Q: What surface does this nanobody cover on the bacterial copper resistance protein CopC?

Target: MKLRHRISAAASVALALWVAEPAAAHHSFAPYEPDVQFQLDGVVTKYQWLNPHVYIEMDVTDEHGETKHWLIEGANPGILNRVGWKWNMLAEGDRISVIVSPLRNGEPGALLKALRLEDGRIFSNGGPAGPARIPWDQPKEATP

Starting binder: EVQLVESGGGLVQAGGSLRLSCVASGITSLSDVMAWYRQPPGNERDWVATIWGGVTQYADSVKGRFTVSRDNAKNTLYLQMNSLEPEDTATYYCWDVLRNIWGQGTLVTVSS

Structure prediction before any mutation:
Amino acid sequence: MKLRHRISAAASVALALWVAEPAAAHHSFAPYEPDVQFQLDGVVTKYQWLNPHVYIEMDVTDEHGETKHWLIEGANPGILNRVGWKWNMLAEGDRISVIVSPLRNGEPGALLKALRLEDGRIFSNGGPAGPARIPWDQPKEATP
Amino acid sequence: EVQLVESGGGLVQAGGSLRLSCVASGITSLSDVMAWYRQPPGNERDWVATIWGGVTQYADSVKGRFTVSRDNAKNTLYLQMNSLEPEDTATYYCWDVLRNIWGQGTLVTVSS
């Protein structure tokens, strides 16, 4: 799926294309990029045990002090129950880590791969999203 | 305004090597999550590699031949491509995942 917005025009428009690029769509699946994975650490703001998807909302604060609100999509309750999730295992204020795949459009939404609770217990998403394939807690690369 | 600009593409014979660069301008450091994608002629854009912190991941078709790396001091993402095959012919794009910024692409053509 590719969503591209373009501005097309004559030679002077060719210069505009160099300066600005609005940009175009497929579902395949999911609006997510499942092969891209990374970890988010943050504080739960909402835990929604719903069909057809469970959602975790969390605030993630970066090293510069900026906080973004993330919407994390999980599998349905039936799938999650079978891999050990419970309807009440998260609450507002809980500190968690997740491994996720991002939305293709860059908004702060992501597809869950794995959840780790503050006590260290790890839960998979269990669905067709596929497993987490990166290790937890990778150190940032040092600046030279 | 942040922009990503890829460079280093060109025509190369099969078995050859190229190094692509993706330079951020306008500010600031690259985000912690960066990726390379490629779009072969007439096909969809395919994932190639991701770098997150010190962790790299690669599509099966490029493992062992391609290496993604970054130099944060230069705001530059690299893709070293070795043992190139005609199937590697594509426009290569870098993606700053957390900022949702794509470069405009650099064309790599691998001739047999």
């Amino acid at each position: 799926m590719k969503l591209r917005h373009r501005i097309s025009a004559a030679a002077s428009v060719a210069l505009a294309l160099w300066v600005a690029e609005p940009a175009a769509a497929h579902h395949s699946f999911a609006p997510y990029e499942p092969d891209v994975q990374f970890q988010l650490d943050g504080v739960v703001t909402k835990y929604q045990w719903l069909n057809p998807h469970v959602y975790i909302e969390m605030d993630v604060t970066d090293e510069h002090g900026e906080t973004k609100h993330w919407l994390i999509e999980g599998a349905n309750p039936g799938i999650l129950n079978r891999v050990g999730w419970k309807w009440n295992m998260l609450a507002e204020g809980d500190r968690i880590s997740v491994i996720v795949s991002p939305l293709r459009n860059g908004e702060p939404g992501a597809l869950l791969k794995a959840l780790r609770l503050e006590d260290g217990r790890i839960f998979s998403n269990g669905g067709p999203a596929g497993p987490a394939r990166i290790p937890w807690d990778q150190p940032k690369e040092a600046t030279p | 305004e942040v922009q990503l600009v890829e460079s280093g593409g060109g025509l190369v014979q099969a078995g050859g090597s190229l190094r692509l660069s993706c330079v951020a301008s306008g500010i600031t450091s690259l985000s912690d999550v960066m990726a390379w994608y490629r779009q072969p002629p007439g096909n969809e854009r395919d994932w190639v590699a991701t770098i997150w912190g010190g962790v790299t991941q690669y599509a099966d078709s490029v493992k062992g031949r391609f290496t993604v790396s970054r130099d944060n001091a230069k705001n530059t993402l690299y893709l070293q491509m070795n043992s190139l095959e005609p199937e590697d012919t594509a426009t290569y794009y870098c993606w700053d995942v957390l900022r949702n910024i794509w470069g405009q692409g650099t064309l790599v053509t691998v001739s047999s």

A: It covers target strand residues F38, Q39 and P102, and loops around E33–V36, R104–G106 and I134–Q138. Every structure and binding effect discussed here is computed, not measured.

Q: What does the binder candidate I51M+G54Y+V55W do?

A: In CDR2, I51 has no steady contact, G54 grazes target P139 and E141, and V55 rests on target I134 and Q138. The candidate ranks far better and becomes the incumbent. Y54 lies along target K140–A142, hydrogen-bonding to the P139 and A142 backbones, W55 adds target P135, and M51 stays unengaged. The aromatics probably help by covering more loop, though no mutation is isolated here.

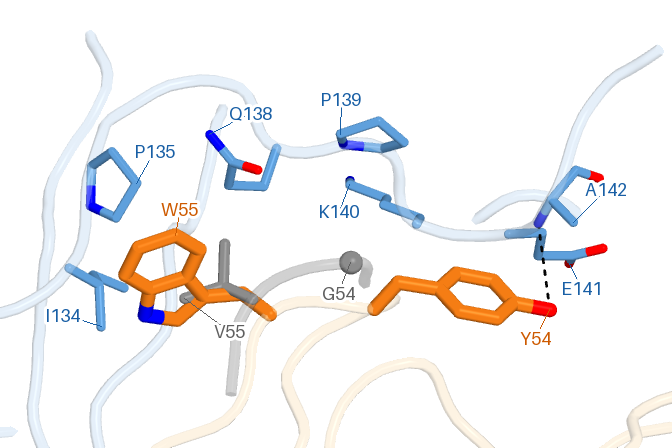
G54Y+V55W beside target I134, P135 and Q138–A142, with old side chains gray, new ones orange and the target blue. In every panel, a dashed line is a polar contact in that particular model; the description keeps to bonds found in a majority of the models.

Q: And S31N+D32R, in CDR1?

A: S31 lacks a steady partner, while D32 touches target K140. The modelled interface improves, and both mutations are kept. Their contacts are unchanged, but binder W52 gains a hydrogen bond to the target's P135 backbone, and binder V97 reaches target F38. These indirect gains may explain it.

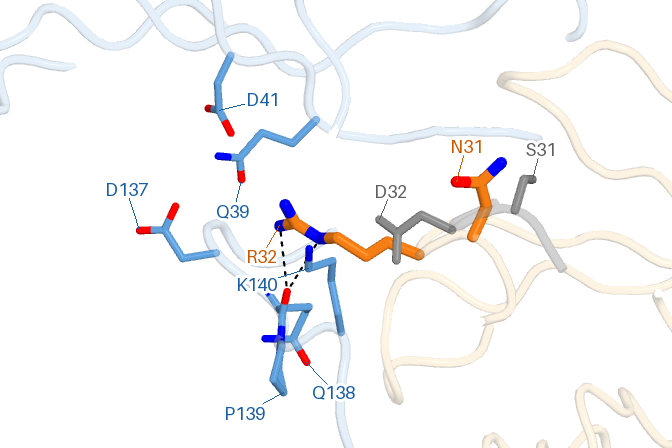
S31N+D32R near target Q39, D41 and D137–K140.

Q: What about reverting with Y54G?

A: Y54 contacts target E141 and A142, bonding to the latter's backbone. The reversion ranks worse. Glycine only brushes target Q138 and A142, suggesting that the ring itself contributes.

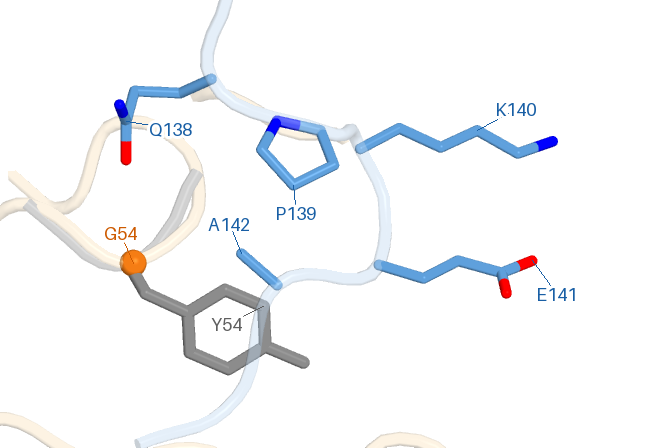
Y54G beside target Q138–A142.

Q: How does T50L+W52Y+L98F fare?

A: T50 skims target D35–Q37, and W52 sits against target F38, Q39, I134 and Q138. In CDR3, L98 touches target F38 while its backbone bonds to target K68. The modelled interface deteriorates sharply. L50 meets target V36, Y52 finds new hydrogen bonds, and F98 moves to target D62. The pose shifts and binder Y37 loses target E33 and V36, perhaps outweighing those gains.

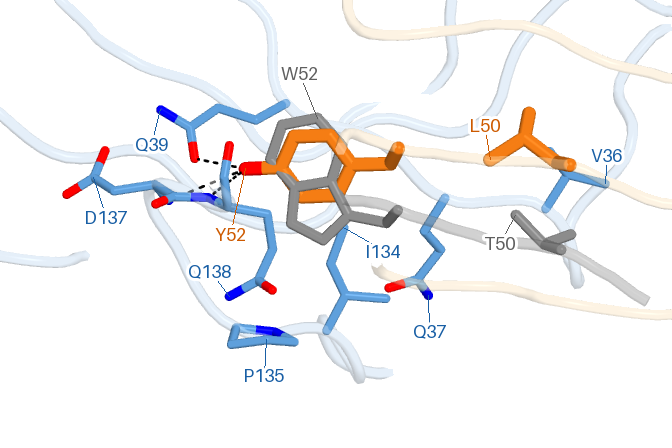
T50L+W52Y among target V36, Q39, I134 and Q138.

Q: What happens with G53P+L98M?

A: G53, in CDR2, lightly touches target Q138 and P139, while L98 contacts target F38 and K68. This ranks far worse, and no reliable pose emerges. Proline may distort the loop, but either mutation could be responsible.

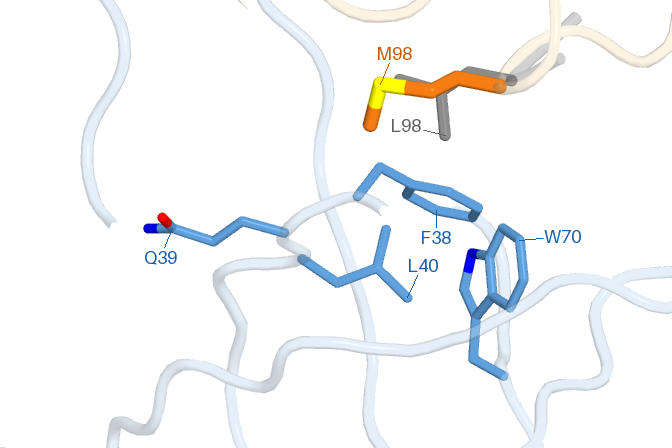
L98M overlaid on the incumbent's pose near target F38, Q39, L40 and W70.

Q: And T56L?

A: T56, in CDR2, makes no lasting target contact. The mutation is predicted to diminish binding. Leucine makes none either, so contacts leave this unexplained.

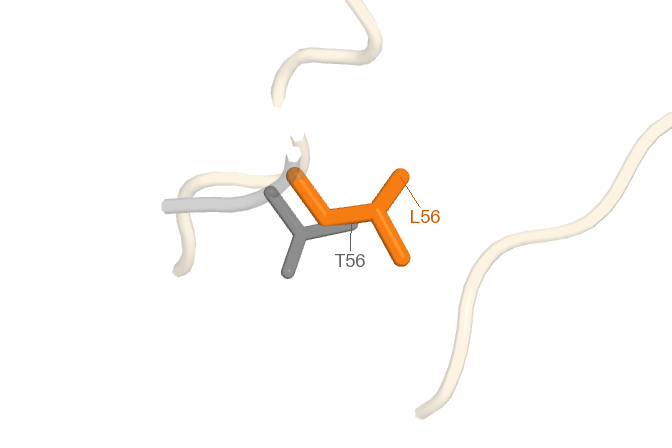
T56L, with no target residue close enough to draw.

Q: What does N100A do in CDR3?

A: N100 hydrogen-bonds to the target's N105 backbone and touches G106. The mutation is predicted to be tolerated, ranking about level, and is not kept. Alanine grazes target G106 and P108, and binder Y37 loses target E33 and V36. New CDR1 bonds to target D62 and H64 may compensate.

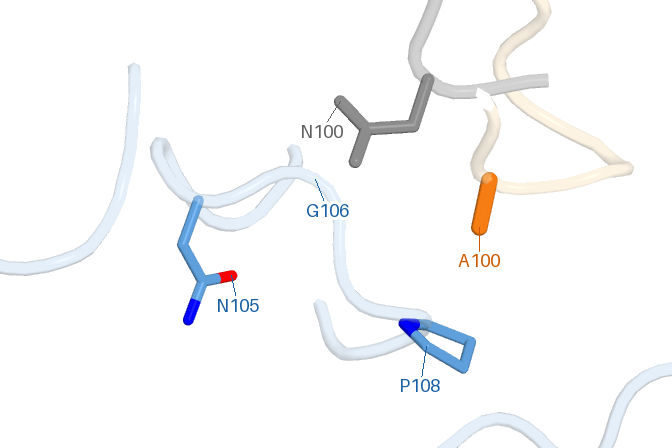
N100A beside target N105, G106 and P108.

Q: How about R32I+W52N+V97L?

A: R32 touches target K140, W52 spans target F38 and the I134 loop, and V97 meets target F38 and P102. The combination is predicted to be severely damaging. It cannot be placed with confidence; losing the broad tryptophan ring is one plausible cause.

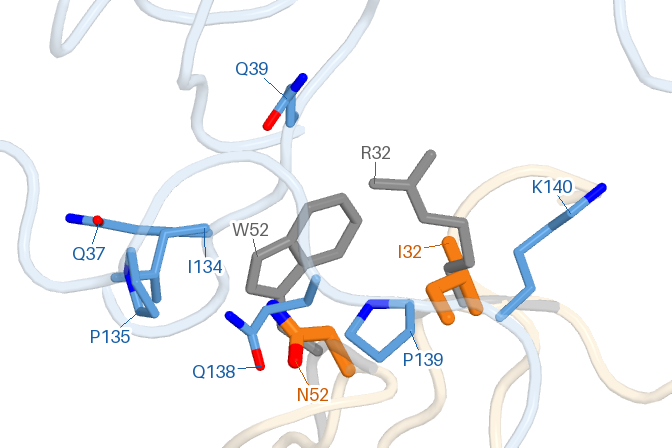
R32I+W52N overlaid on the incumbent's pose near target Q39, I134, Q138 and K140.

Q: And W95L?

A: W95, in CDR3, lies against target E33 and P102. Leucine ranks far worse, leaving the pose uncertain. Presumably it is too small to fill the ring's space.

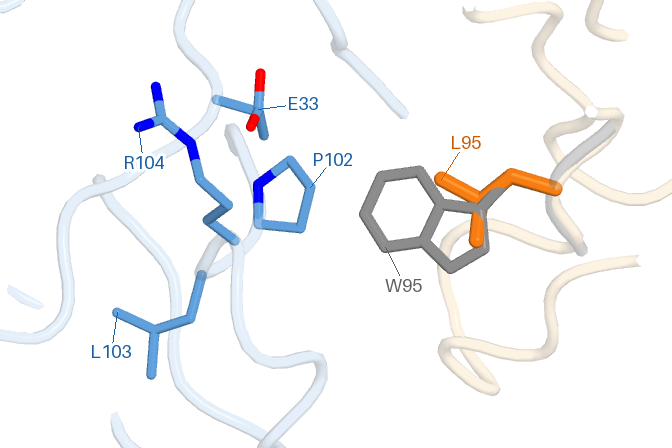
W95L overlaid on the incumbent's pose near target E33 and P102–R104.

Q: What comes of Y54W?

A: Y54 covers target E141 and A142. The ranking is about the same, so tyrosine stays. Tryptophan holds both contacts, adds target P139 and bonds to the E141 backbone instead of A142's. Either ring apparently suits this loop.

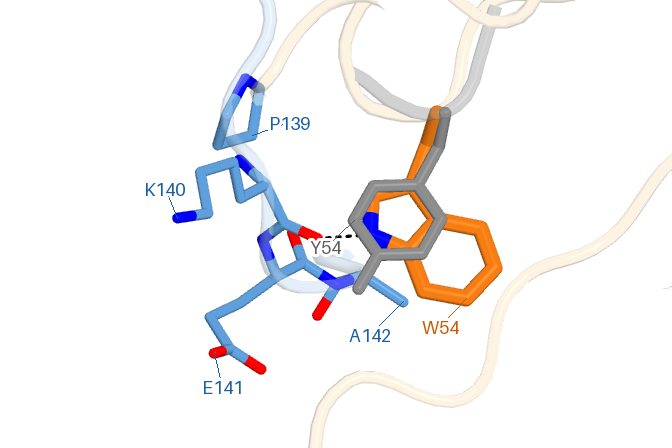
Y54W beside target P139–A142.

Q: What about T50W+W52S?

A: T50 sits at the edge of target D35–Q37, while W52 contacts target F38, Q39 and the I134 loop. The modelled interface deteriorates greatly, with no dependable pose. Crowding at 50 or a cavity at 52 could account for it.

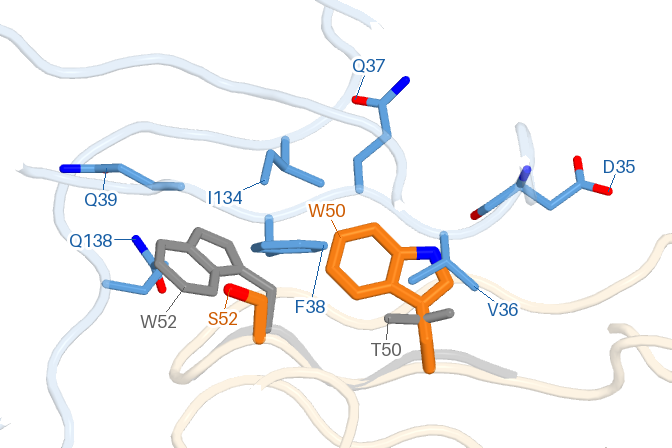
T50W+W52S overlaid on the incumbent's pose near target D35–Q39, I134 and Q138.

Q: How does Q57R do?

A: Q57, in CDR2, just reaches target D35, R133 and I134. Arginine is predicted to diminish binding steeply. There is no trustworthy pose to inspect, but repulsion from target R133 is possible.

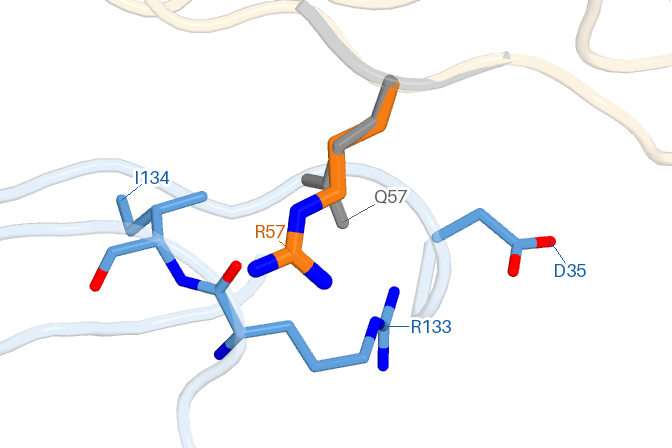
Q57R overlaid on the incumbent's pose near target D35, R133 and I134.

Q: And G53S?

A: G53 brushes target Q138 and P139. The candidate ranks worse. Serine presses on target Q138 and bonds to the P139 backbone, but binder W52 loses its bond to target P135. A side chain here may unsettle its neighbor.

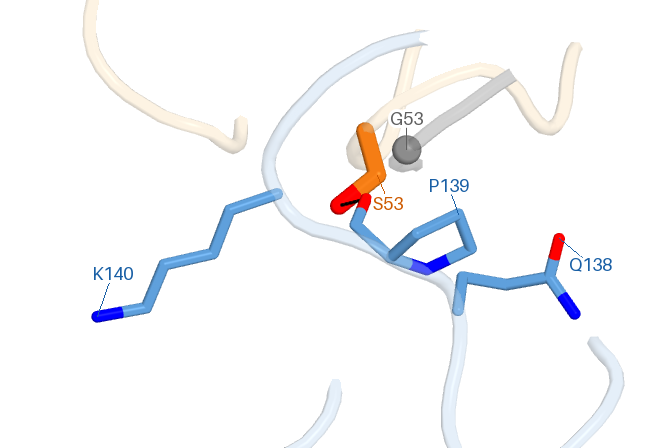
G53S beside target Q138–K140.

Q: What does V33I+L98M do?

A: V33, in CDR1, and L98 both lean on target F38. The pair is predicted to be highly damaging. Both keep that contact, and M98 adds target L40 and W70, so the contacts offer no clear explanation.

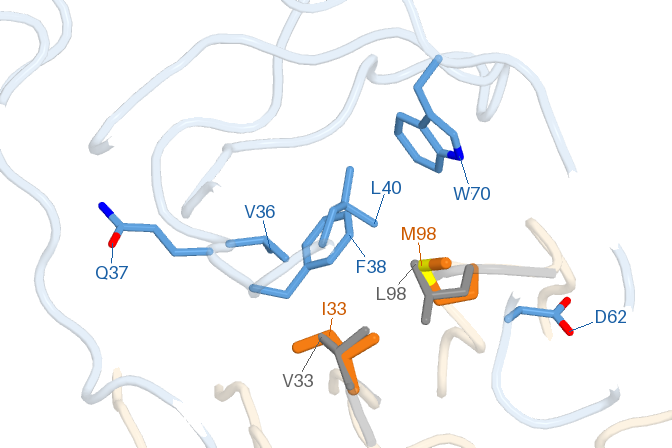
V33I+L98M around target F38, L40 and W70.

Q: How about Q57I?

A: Q57 has only glancing contact with target D35, R133 and I134. Isoleucine is predicted to boost binding and joins the incumbent. It settles against target R133. Binder T50 gains a bond to the target's D35 backbone, and both T50 and binder W95 reach target V36, although binder L98 loses its bond to target K68. A nonpolar side chain may suit R133's hydrocarbon stem where a positive one does not.

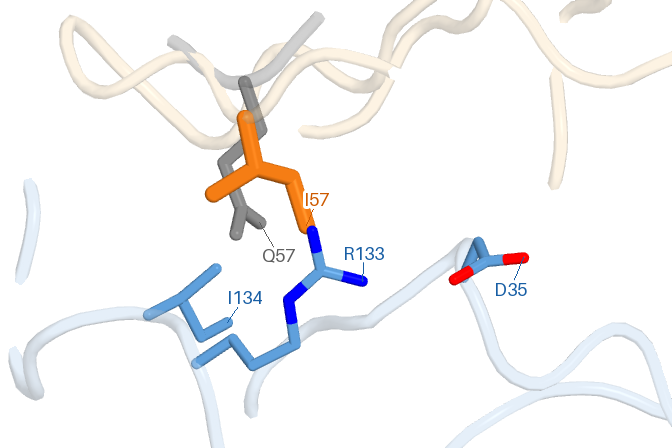
Q57I beside target D35, R133 and I134.

Q: What does N100A do on this incumbent?

A: N100 still bonds to the target's N105 backbone and touches G106. This time the candidate ranks far worse. Alanine keeps only the G106 contact, and the CDR1 bonds seen earlier do not appear, so the lost bond may go uncompensated.

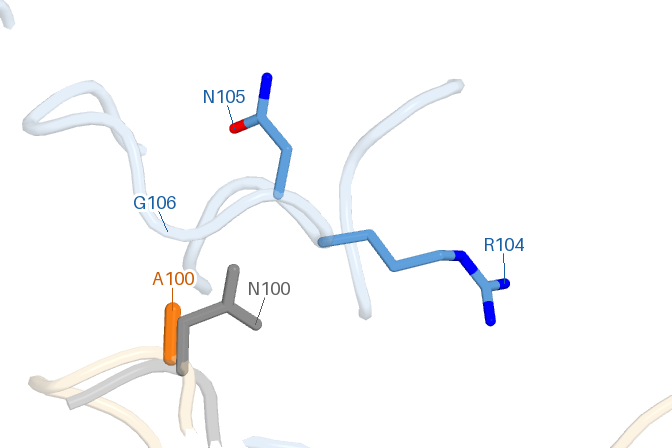
N100A beside target R104–G106.

Q: And Y54G+V97P+N100A?

A: Y54 covers target E141 and A142, V97 contacts target V36, F38 and P102, and N100 holds target N105 and G106. The modelled interface deteriorates badly. P97 retains only target V36, while G54 and A100 scarcely reach CopC. Thinning several patches together is the likely cause.

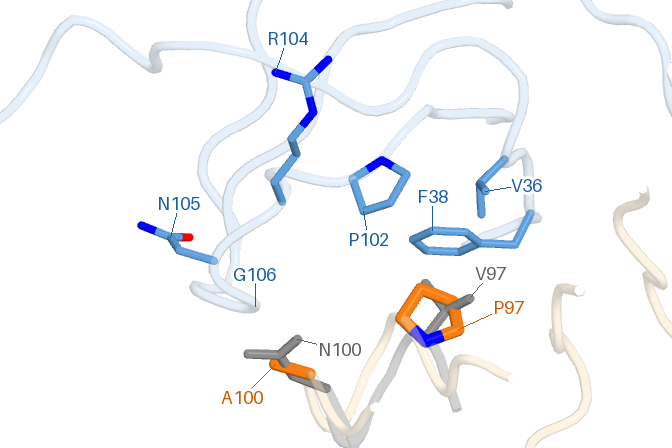
V97P+N100A near target V36, F38, P102 and R104–G106.

Q: Which design is best overall?

A: The one carrying S31N+D32R+I51M+G54Y+V55W+Q57I. It ranks far better than the start, with a confidently predicted interface.

Final binder: EVQLVESGGGLVQAGGSLRLSCVASGITSLNRVMAWYRQPPGNERDWVATMWGYWTIYADSVKGRFTVSRDNAKNTLYLQMNSLEPEDTATYYCWDVLRNIWGQGTLVTVSS

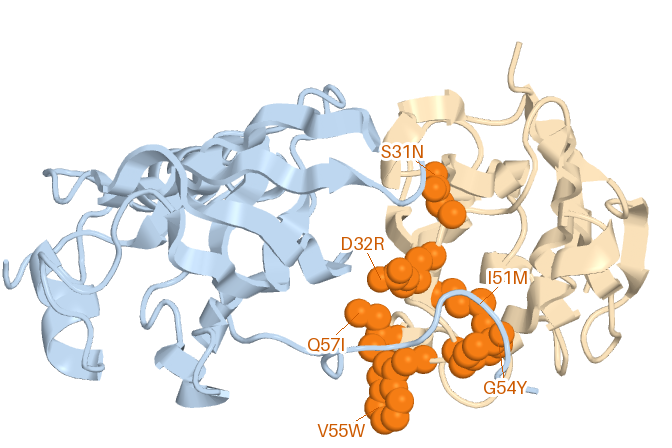
The final complex, with CopC pale blue, the binder pale orange and mutated side chains as orange spheres.

Q: What does this target want from a binder?

A: The predictions favor an aromatic CDR2 along the target's R133–A142 loop: W52 reaching across to target F38, tyrosine or tryptophan at 54, and W55, though only position 54 is varied alone. They prefer nonpolar isoleucine at 57 and glycine at 53.

They also favor keeping the binder's aliphatic V33, V97 and L98 around target F38, and its aromatic Y37 and W95 over target E33 and V36. Polar T50 and N100 supply hydrogen bonds to the target backbone.

They disfavor arginine at 57, leucine at 56 or 95, and the combinations that replace W52 or L98. Alanine at 100 is risky, being tolerated in one background and very costly in another.